The target is a pentatricopeptide repeat-containing protein from a plant of the order Sapindales, and the sequence used here may be a single domain of it. The binding site spans parts of its helices and the adjoining loops, mixing charged side chains with small hydrophobic patches.

Target sequence: MSMVGDGFVVFSAILRRGFNLDVMTFTHLIKGLFTKGRPMEATRLLNKMIVFGCRPDVVTFATLIHGLCRSDNPIVALELHEHVVNGNSKYGVTCKPNIVWYGSIIDGLCKDGFTDKAKELFSKMKGNGCW

The binder is a nanobody (VHH) that starts as: QVQLQESGGGLVQAGGSLRLTCALSERTSFITIMGWFRQPPGKEREFVASLRRRRGTTHYTDSVKGRFTISRDNAENTLYLQMNSLKTEDTAVYYCAASENTRALREEDYDYWGQGTQVTVSS

Here is the predicted structure of the unmutated complex.
Amino acid sequence: MSMVGDGFVVFSAILRRGFNLDVMTFTHLIKGLFTKGRPMEATRLLNKMIVFGCRPDVVTFATLIHGLCRSDNPIVALELHEHVVNGNSKYGVTCKPNIVWYGSIIDGLCKDGFTDKAKELFSKMKGNGCW
Amino acid sequence: QVQLQESGGGLVQAGGSLRLTCALSERTSFITIMGWFRQPPGKEREFVASLRRRRGTTHYTDSVKGRFTISRDNAENTLYLQMNSLKTEDTAVYYCAASENTRALREEDYDYWGQGTQVTVSS
């Protein structure tokens, strides 16, 4: 039961059946992995998406940020956030997070005792006019 | 790379107490669940206790409930198992384990393992 079901196995099965994957399909697969309690597999599927040539969009990243924060992974969410908002993102896109996005990461950082990181992010949020 | 190192095992008389410690390497923020397993002599490894790192939710196997307490110190990346009222059947090699999953009660749900520390409870 537990030996088959990571994102790579699901991804490979789809490719073997000749399906063309798009951003929406990848985002749904990512959501599914969060629902199954596999947040790091969901995050690794983002990398597969990029390698496959499918460009993530703002919905993809919001899905990951939300899922990571709800699964006790605020540091991973913060790292992803930094890549998305900076112009040299390895994902080839930038986007402007909203206050819910910032709030999720800040709350998660505080609960895990990363108060300095939370304060820094809060300052960046205010400096970017997302209040 | 996740590395786990157990310590605190040893010989103790029945009814006594022992505290096991597990040190986690740095850069392990993606670890959601930490736990303890044990392997009694001649038996398969079995679940003892787990803790959801951020939320503090704990689970215990029935035979240790009320006697063992799992806890953590996030500032030092450390997991503890306080073992009280020890019995001879608690004799085992104790393993620290960690999981990226948000639910992990079975051995296969854990991604990272320590080397083990021996606990021997004499009558």
């Amino acid at each position: 039961m537990s030996m088959v079901g990571d994102g790579f196995v699901v991804f490979s099965a789809i490719l073997r059946r000749g399906f063309n994957l798009d951003v929406m399909t990848f985002t749904h697969l990512i959501k599914g992995l969060f629902t199954k309690g596999r947040p790091m597999e969901a995050t690794r599927l983002l990398n597969k998406m990029i390698v496959f040539g499918c460009r993530p969009d703002v919905v993809t990243f919001a899905t990951l940020i939300h899922g990571l924060c709800r699964s006790d992974n605020p540091i991973v969410a913060l790292e992803l956030h930094e890549h998305v908002v900076n112009g040299n993102s390895k994902y080839g896109v930038t986007c402007k997070p909203n206050i819910v996005w910032y709030g999720s990461i800040i709350d998660g950082l505080c609960k895990d005792g990363f108060t300095d990181k939370a304060k820094e992010l809060f300052s960046k949020m205010k400096g970017n006019g997302c209040w | 790379q996740v590395q786990l190192q157990e310590s605190g095992g040893g010989l103790v008389q029945a009814g006594g107490s022992l505290r096991l410690t597990c040190a986690l390497s740095e850069r392990t923020s993606f670890i959601t669940i930490m736990g303890w397993f044990r392997q009694p002599p001649g038996k398969e490894r079995e679940f003892v206790a787990s803790l959801r790192r951020r939320r503090g939710t704990t689970h215990y196997t029935d035979s240790v409930k009320g006697r063992f307490t799992i806890s953590r110190d996030n500032a030092e990346n450390t997991l503890y198992l306080q073992m009280n009222s020890l019995k001879t059947e608690d004799t085992a090699v104790y393993y620290c384990a960690a999981s990226e999953n948000t639910r992990a009660l079975r051995e296969e749900d854990y991604d990272y393992w320590g080397q083990g520390t021996q606990v021997t409870v004499s009558s």

Residues are numbered sequentially along each chain, not by an antibody scheme. Every structure and binding effect described here is computed, not measured.

All three of the nanobody's binding loops meet the target. In CDR1, Ser29 rests against target Ile75 and Phe30 against target Met40. In CDR2, Arg52, Arg54 and Arg55 face an acidic patch formed by target Asp72 and Asp112. In CDR3, Glu100 pairs with target Arg44, and the backbone of Thr102 hydrogen-bonds to that of target Gly37. Each design below is made from, and compared with, the best one so far, called the working design.

## Design 1: positions 29, 30 and 100

Three mutations come together: Ser29 to Thr, Phe30 to Tyr and Glu100 to Tyr. Ser29 touches target Ile75, the other two touch target Met40, and Glu100 also forms a salt bridge with target Arg44.

The design is predicted to bind far worse, and no reliable binding pose emerges. Losing the salt bridge may contribute, but the three effects cannot be separated.

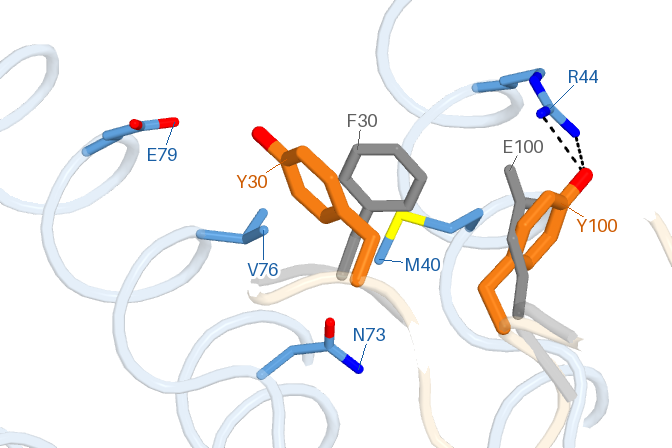
Glu100 to Tyr and Phe30 to Tyr, with old side chains in gray, new ones in orange, and target residues including Met40, Arg44 and Val76 in blue. Only one of the repeated predictions is pictured each time, with dashes for its possible hydrogen bonds; the text follows the consensus of the predictions, so the two can differ.

## Design 2: position 52

Arg52 to Leu replaces a residue salt-bridged to target Asp72 with a shorter, hydrophobic one.

The mutation is computed to be highly unfavorable, leaving the nanobody's placement uncertain. Leucine offers a carboxylate neither a positive charge nor a hydrogen bond, which probably explains the loss.

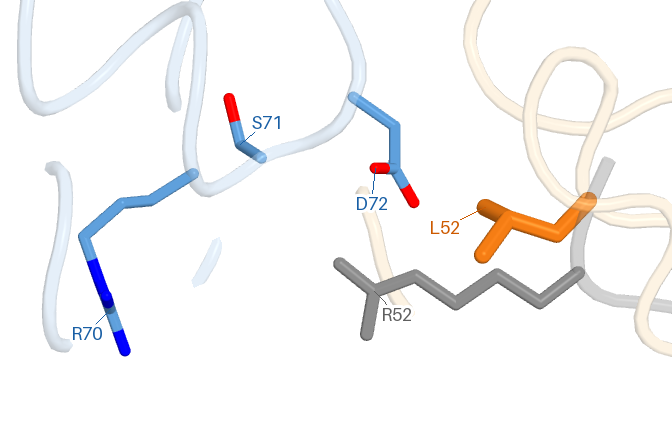
Arg52 to Leu beside target Arg70, Ser71 and Asp72.

## Design 3: position 29

Ser29 to Arg puts a long, positive side chain where serine lies against target Ile75.

This design is expected to be a weaker binder. Arg29 keeps the Ile75 contact and adds a salt bridge to target Glu79, while Phe30 reaches target Val76 and Thr102 gains a hydrogen bond to the backbone of target Gly37. These gains do not explain the result, and they show that added contacts are no guarantee of improvement.

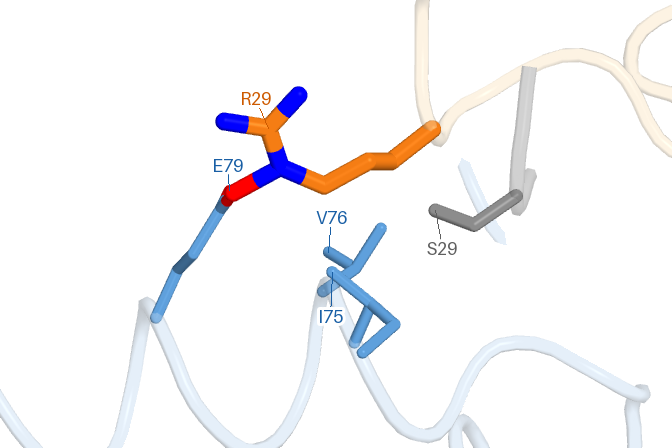
Ser29 to Arg near target Ile75, Val76 and Glu79.

## Design 4: position 102

The mutation is Thr102 to Leu. Besides its backbone hydrogen bond with target Gly37, the threonine touches target Pro39 and Ser71.

The design is predicted to bind better and becomes the working design. Leu102 preserves the backbone bond and lies against target Gly37 and Ser71. A larger, nonpolar side chain plausibly covers this surface better while leaving the main chain free to pair as before.

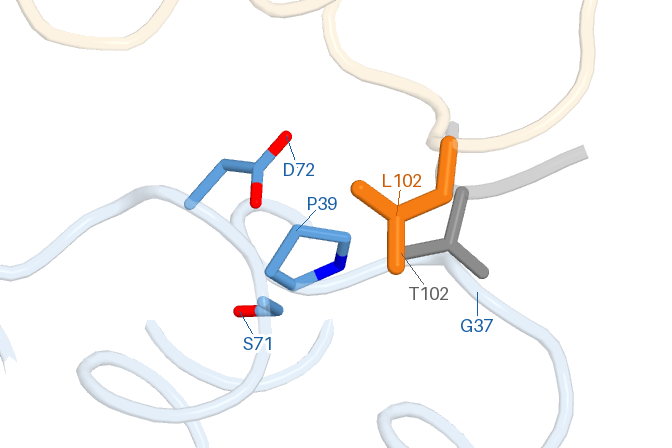
Thr102 to Leu with target Gly37, Pro39, Ser71 and Asp72.

## Design 5: position 54

Arg54 to Tyr brings an aromatic ring into CDR2. In the working design, Arg54 hydrogen-bonds to the backbone of target Asp72 and leans on target Asp112 and Phe114.

A much weaker binder is expected, with no dependable pose to inspect. A rigid, neutral ring may suit these acidic surroundings less well than a flexible, positive chain.

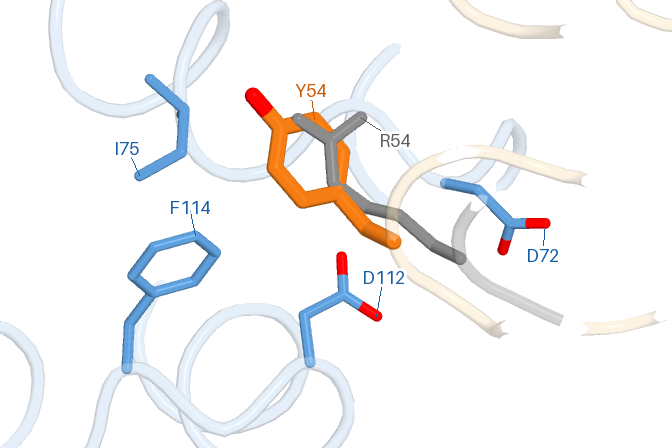
Arg54 to Tyr among target Asp72, Ile75, Asp112 and Phe114.

## Design 6: positions 29, 54 and 103

This design combines Ser29 to His, Arg54 to Lys and Arg103 to Gln. Ser29 touches target Ile75, Arg54 meets target Asp72, Asp112 and Phe114, and Arg103 in CDR3 hydrogen-bonds to the backbone of target Lys36.

The combination is computed to be favorable, and all three mutations join Leu102 in the working design. His29 stays on target Ile75, Lys54 lies against target Asp72 and Asp112, and Gln103 makes no lasting contact. Lysine keeps a positive charge by the acidic patch, which may be why it is tolerated, but no single mutation can be credited with the gain.

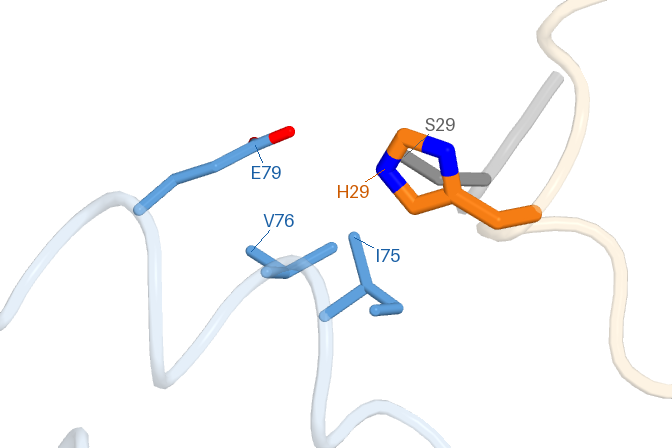
Ser29 to His near target Ile75, Val76 and Glu79.

## Design 7: position 101

Asn101 to Gly removes a CDR3 side chain that only grazes target Gly37 and Arg38.

The design is predicted to bind far worse and has no well-defined pose. Such faint contacts hardly account for this. Glycine allows more backbone freedom, so it may loosen the loop that positions Glu100 and Leu102.

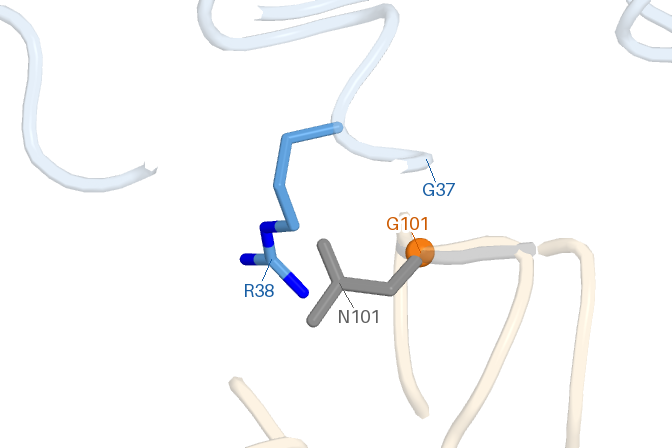
Asn101 to Gly beside target Gly37 and Arg38.

## Design 8: position 101

Asn101 to Ser swaps the same asparagine, at the edge of target Gly37 and Arg38, for a smaller polar residue.

The mutation is computed to be unfavorable, so the asparagine stays. Ser101 does settle against target Arg38, and the contacts give no clear reason for the decline.

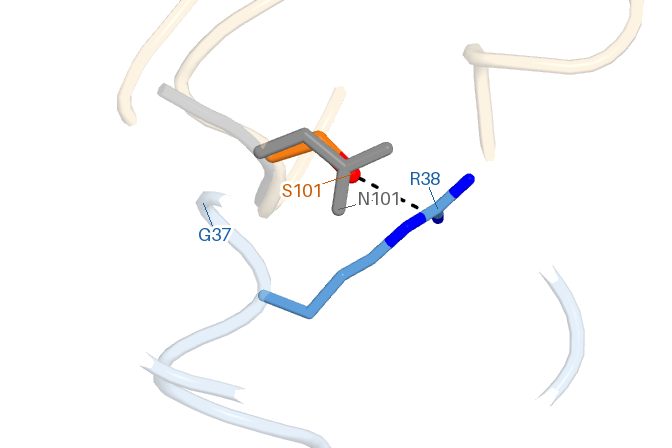
Asn101 to Ser beside target Gly37 and Arg38.

## Design 9: position 100

Glu100 to Gln keeps the side chain's size but removes its charge. The glutamate rests on target Met40 and pairs with target Arg44.

This design is expected to be a far weaker binder, and it cannot be placed reliably on the target. Because the two residues are so alike in shape, the negative charge facing Arg44 is probably what matters.

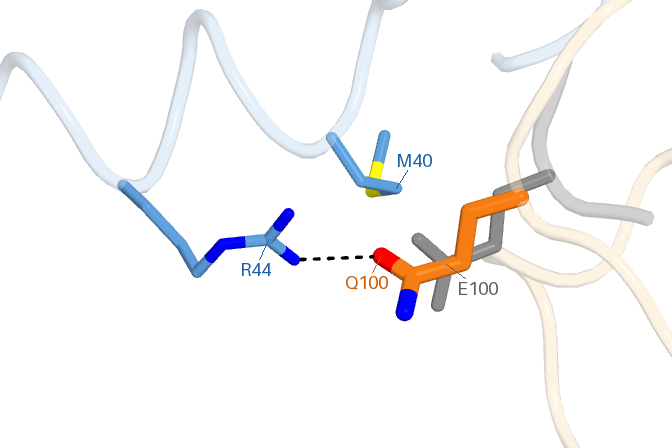
Glu100 to Gln with target Met40 and Arg44.

## Design 10: position 30

Phe30 to Gln exchanges the ring lying on target Met40 for a polar amide.

Binding is predicted to be much worse. Gln30 still touches Met40, and Lys54 gains a hydrogen bond to the backbone of target Asp72. Methionine interacts well with aromatic rings, and an amide is likely a poor substitute even when the contact survives.

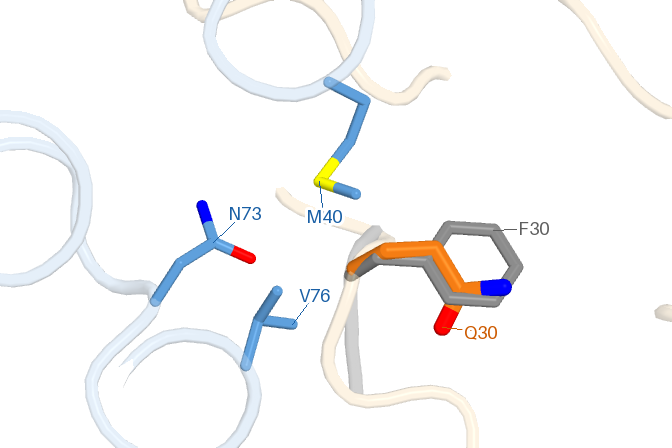
Phe30 to Gln near target Met40, Asn73 and Val76.

## Design 11: position 30

Phe30 to Leu offers target Met40 a smaller hydrophobic partner in place of the ring.

The mutation is computed to be strongly unfavorable, and no convincing pose is found. Taken with the glutamine result, this suggests that hydrophobicity alone is not enough and that phenylalanine's broad, flat face matters.

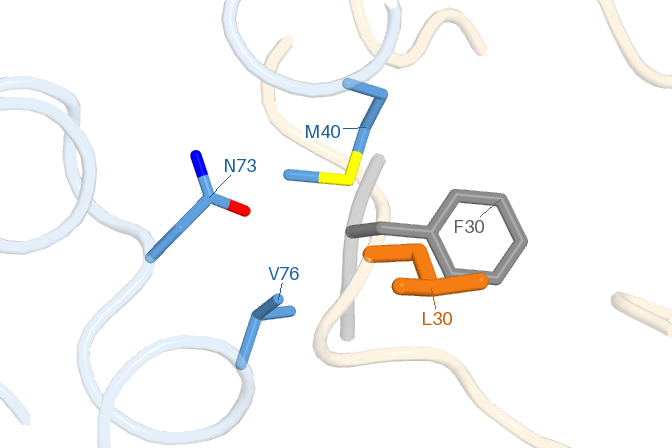
Phe30 to Leu near target Met40, Asn73 and Val76.

## Design 12: position 52

Arg52 to Lys retains the positive charge of the residue paired with target Asp72.

The design is predicted to bind far worse. Lys52 holds no consistent contact with the target, although Leu102 picks up target Pro39. The salt bridge seems to depend on arginine's longer reach or its forked hydrogen-bonding group.

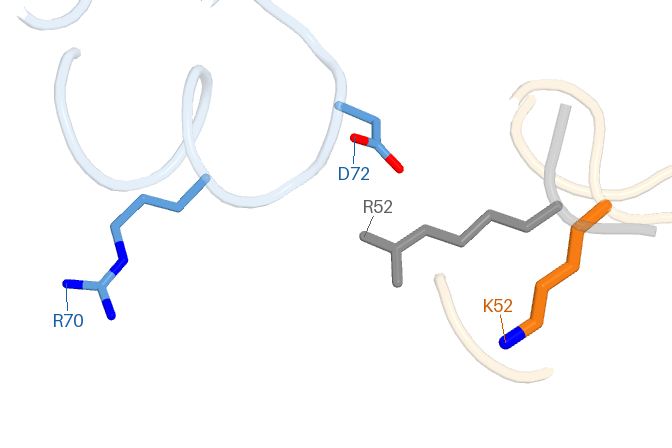
Arg52 to Lys with target Arg70 and Asp72.

## Design 13: position 52

Arg52 to Pro replaces that same partner of target Asp72 with a small, uncharged ring that restricts the backbone.

A weaker binder is expected, though the drop is smaller than with leucine or lysine. Pro52 has no stable target contact, but the nanobody shifts, so that Arg53 hydrogen-bonds to the backbone of target Asp72 and Lys54 forms a salt bridge with its side chain. These neighbors may partly make up for the missing arginine.

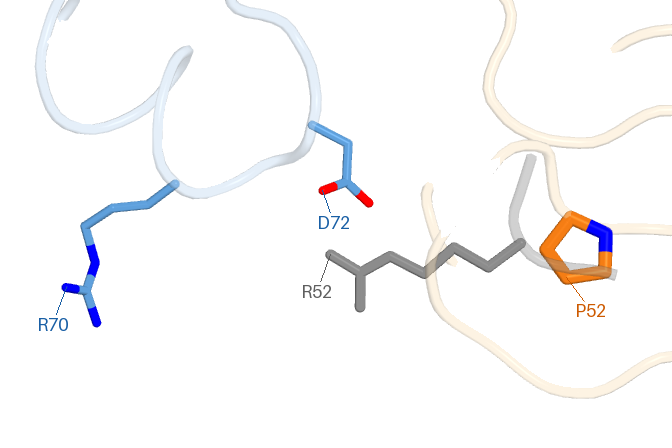
Arg52 to Pro with target Arg70 and Asp72.

## Design 14: position 100

Glu100 to Arg reverses the charge of the residue that touches target Met40 and bridges to target Arg44.

The reversal is computed to be highly unfavorable and yields no trustworthy pose. It probably turns attraction to Arg44 into repulsion, in keeping with the glutamine result.

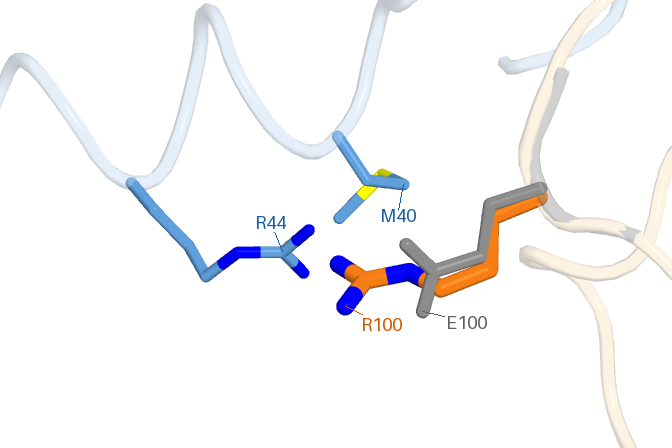
Glu100 to Arg, overlaid on the working design's pose, with target Met40 and Arg44.

## Design 15: position 101

Asn101 to Arg places a long, positive side chain where asparagine brushes target Gly37 and Arg38.

The design is predicted to bind better and becomes the working design. Arg101 lies along target Arg38 and forms a salt bridge with target Glu41. The packing and new charge pair apparently outweigh the cost of bringing two arginines close together.

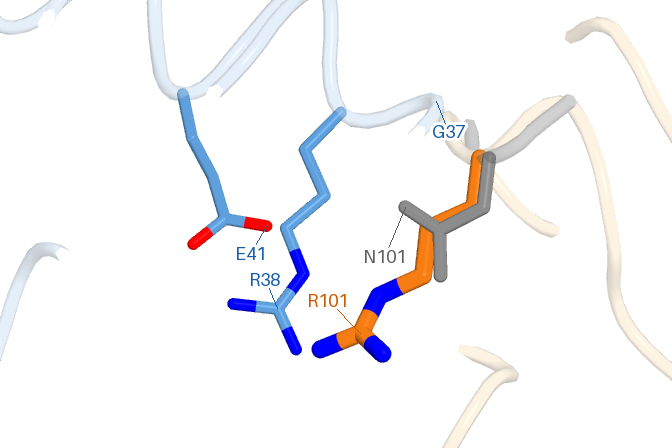
Asn101 to Arg with target Gly37, Arg38 and Glu41.

## Design 16: position 102

Leu102 to Asn substitutes a polar side chain of similar shape. The leucine sits against target Gly37 and Ser71 and shares a backbone hydrogen bond with Gly37.

This design is expected to be a much weaker binder, and its pose is unresolved. Since leucine also improves on threonine, the position appears to prefer nonpolar bulk.

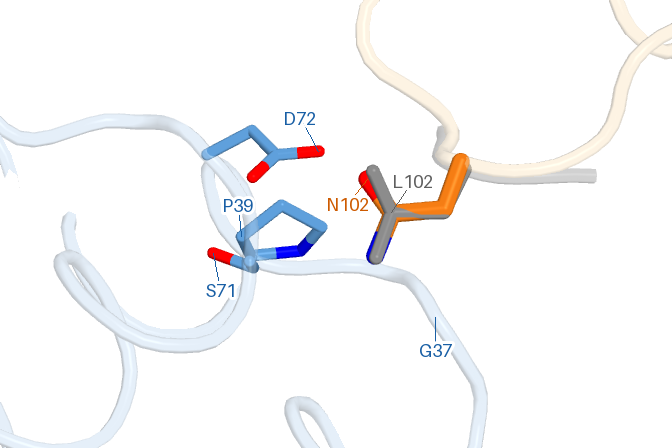
Leu102 to Asn with target Gly37, Pro39, Ser71 and Asp72.

## Design 17: positions 29, 100 and 101

The mutations are His29 to Trp, Glu100 to Gln and Arg101 to Asn. His29 touches target Ile75, Glu100 engages target Met40 and Arg44, and Arg101 engages target Arg38 and Glu41.

The set is computed to be very unfavorable, with no credible pose. Gln100 alone is costly in design 9, and Asn101 trails arginine in design 15, so the loss of their salt bridges could suffice. The tryptophan's own effect is unknown.

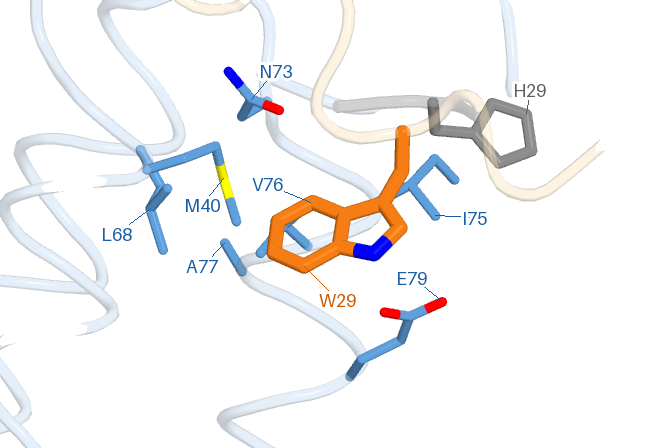
His29 to Trp, overlaid on the working design's pose, with target residues including Ile75, Val76 and Glu79.

## Design 18: position 55

Arg55 to Gly removes a CDR2 side chain that now forms salt bridges with target Asp72 and Asp112.

The design is predicted to bind worse, so Arg55 is kept. Gly55 makes no persistent contact. However, Arg53 now pairs with target Asp112 and hydrogen-bonds to the backbone of target Asp72, while Lys54 pairs with Asp72, which may cushion the loss.

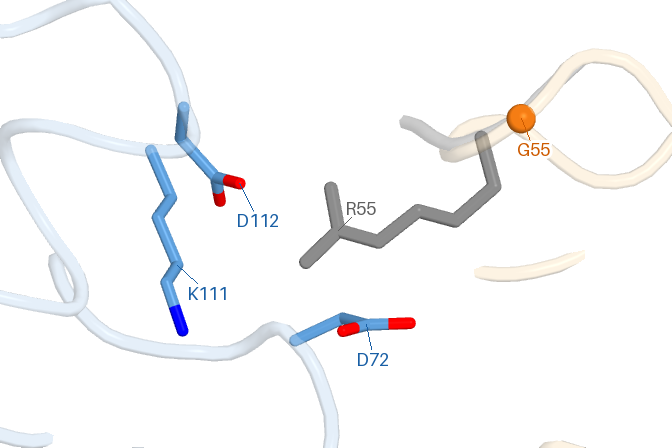
Arg55 to Gly near target Asp72, Lys111 and Asp112.

## The final design

The best overall is design 15: QVQLQESGGGLVQAGGSLRLTCALSERTHFITIMGWFRQPPGKEREFVASLRRKRGTTHYTDSVKGRFTISRDNAENTLYLQMNSLKTEDTAVYYCAASERLQALREEDYDYWGQGTQVTVSS

It carries Ser29 to His, Arg54 to Lys, Asn101 to Arg, Thr102 to Leu and Arg103 to Gln. It is predicted to bind far better than the starting nanobody, although its interface is modelled with only moderate confidence.

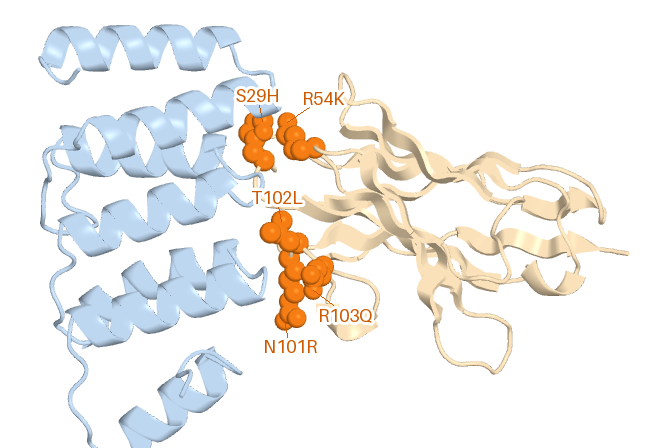
The final complex, with the target in pale blue, the binder in pale orange, and side chains that differ from the start as orange spheres.

## What this target wants from a binder

In CDR1, the predictions favor phenylalanine at position 30 against target Met40. Histidine at 29 is compatible with target Ile75, but its individual value, like that of Lys54 and Gln103, is untested.

In CDR2, they favor positive side chains facing target Asp72 and Asp112: arginine specifically at 52, lysine or arginine at 54, and arginine at 55.

In CDR3, they favor glutamate at 100 for target Arg44, arginine at 101 to reach target Glu41, and nonpolar leucine at 102, with its backbone bonded to target Gly37.

The predictions argue against neutralizing or reversing the charge at 100, trading the ring at 30 for leucine or glutamine, and treating lysine as equivalent to arginine at 52. They also disfavor arginine at 29, tyrosine at 54, glycine at 55, glycine or serine at 101, and asparagine at 102.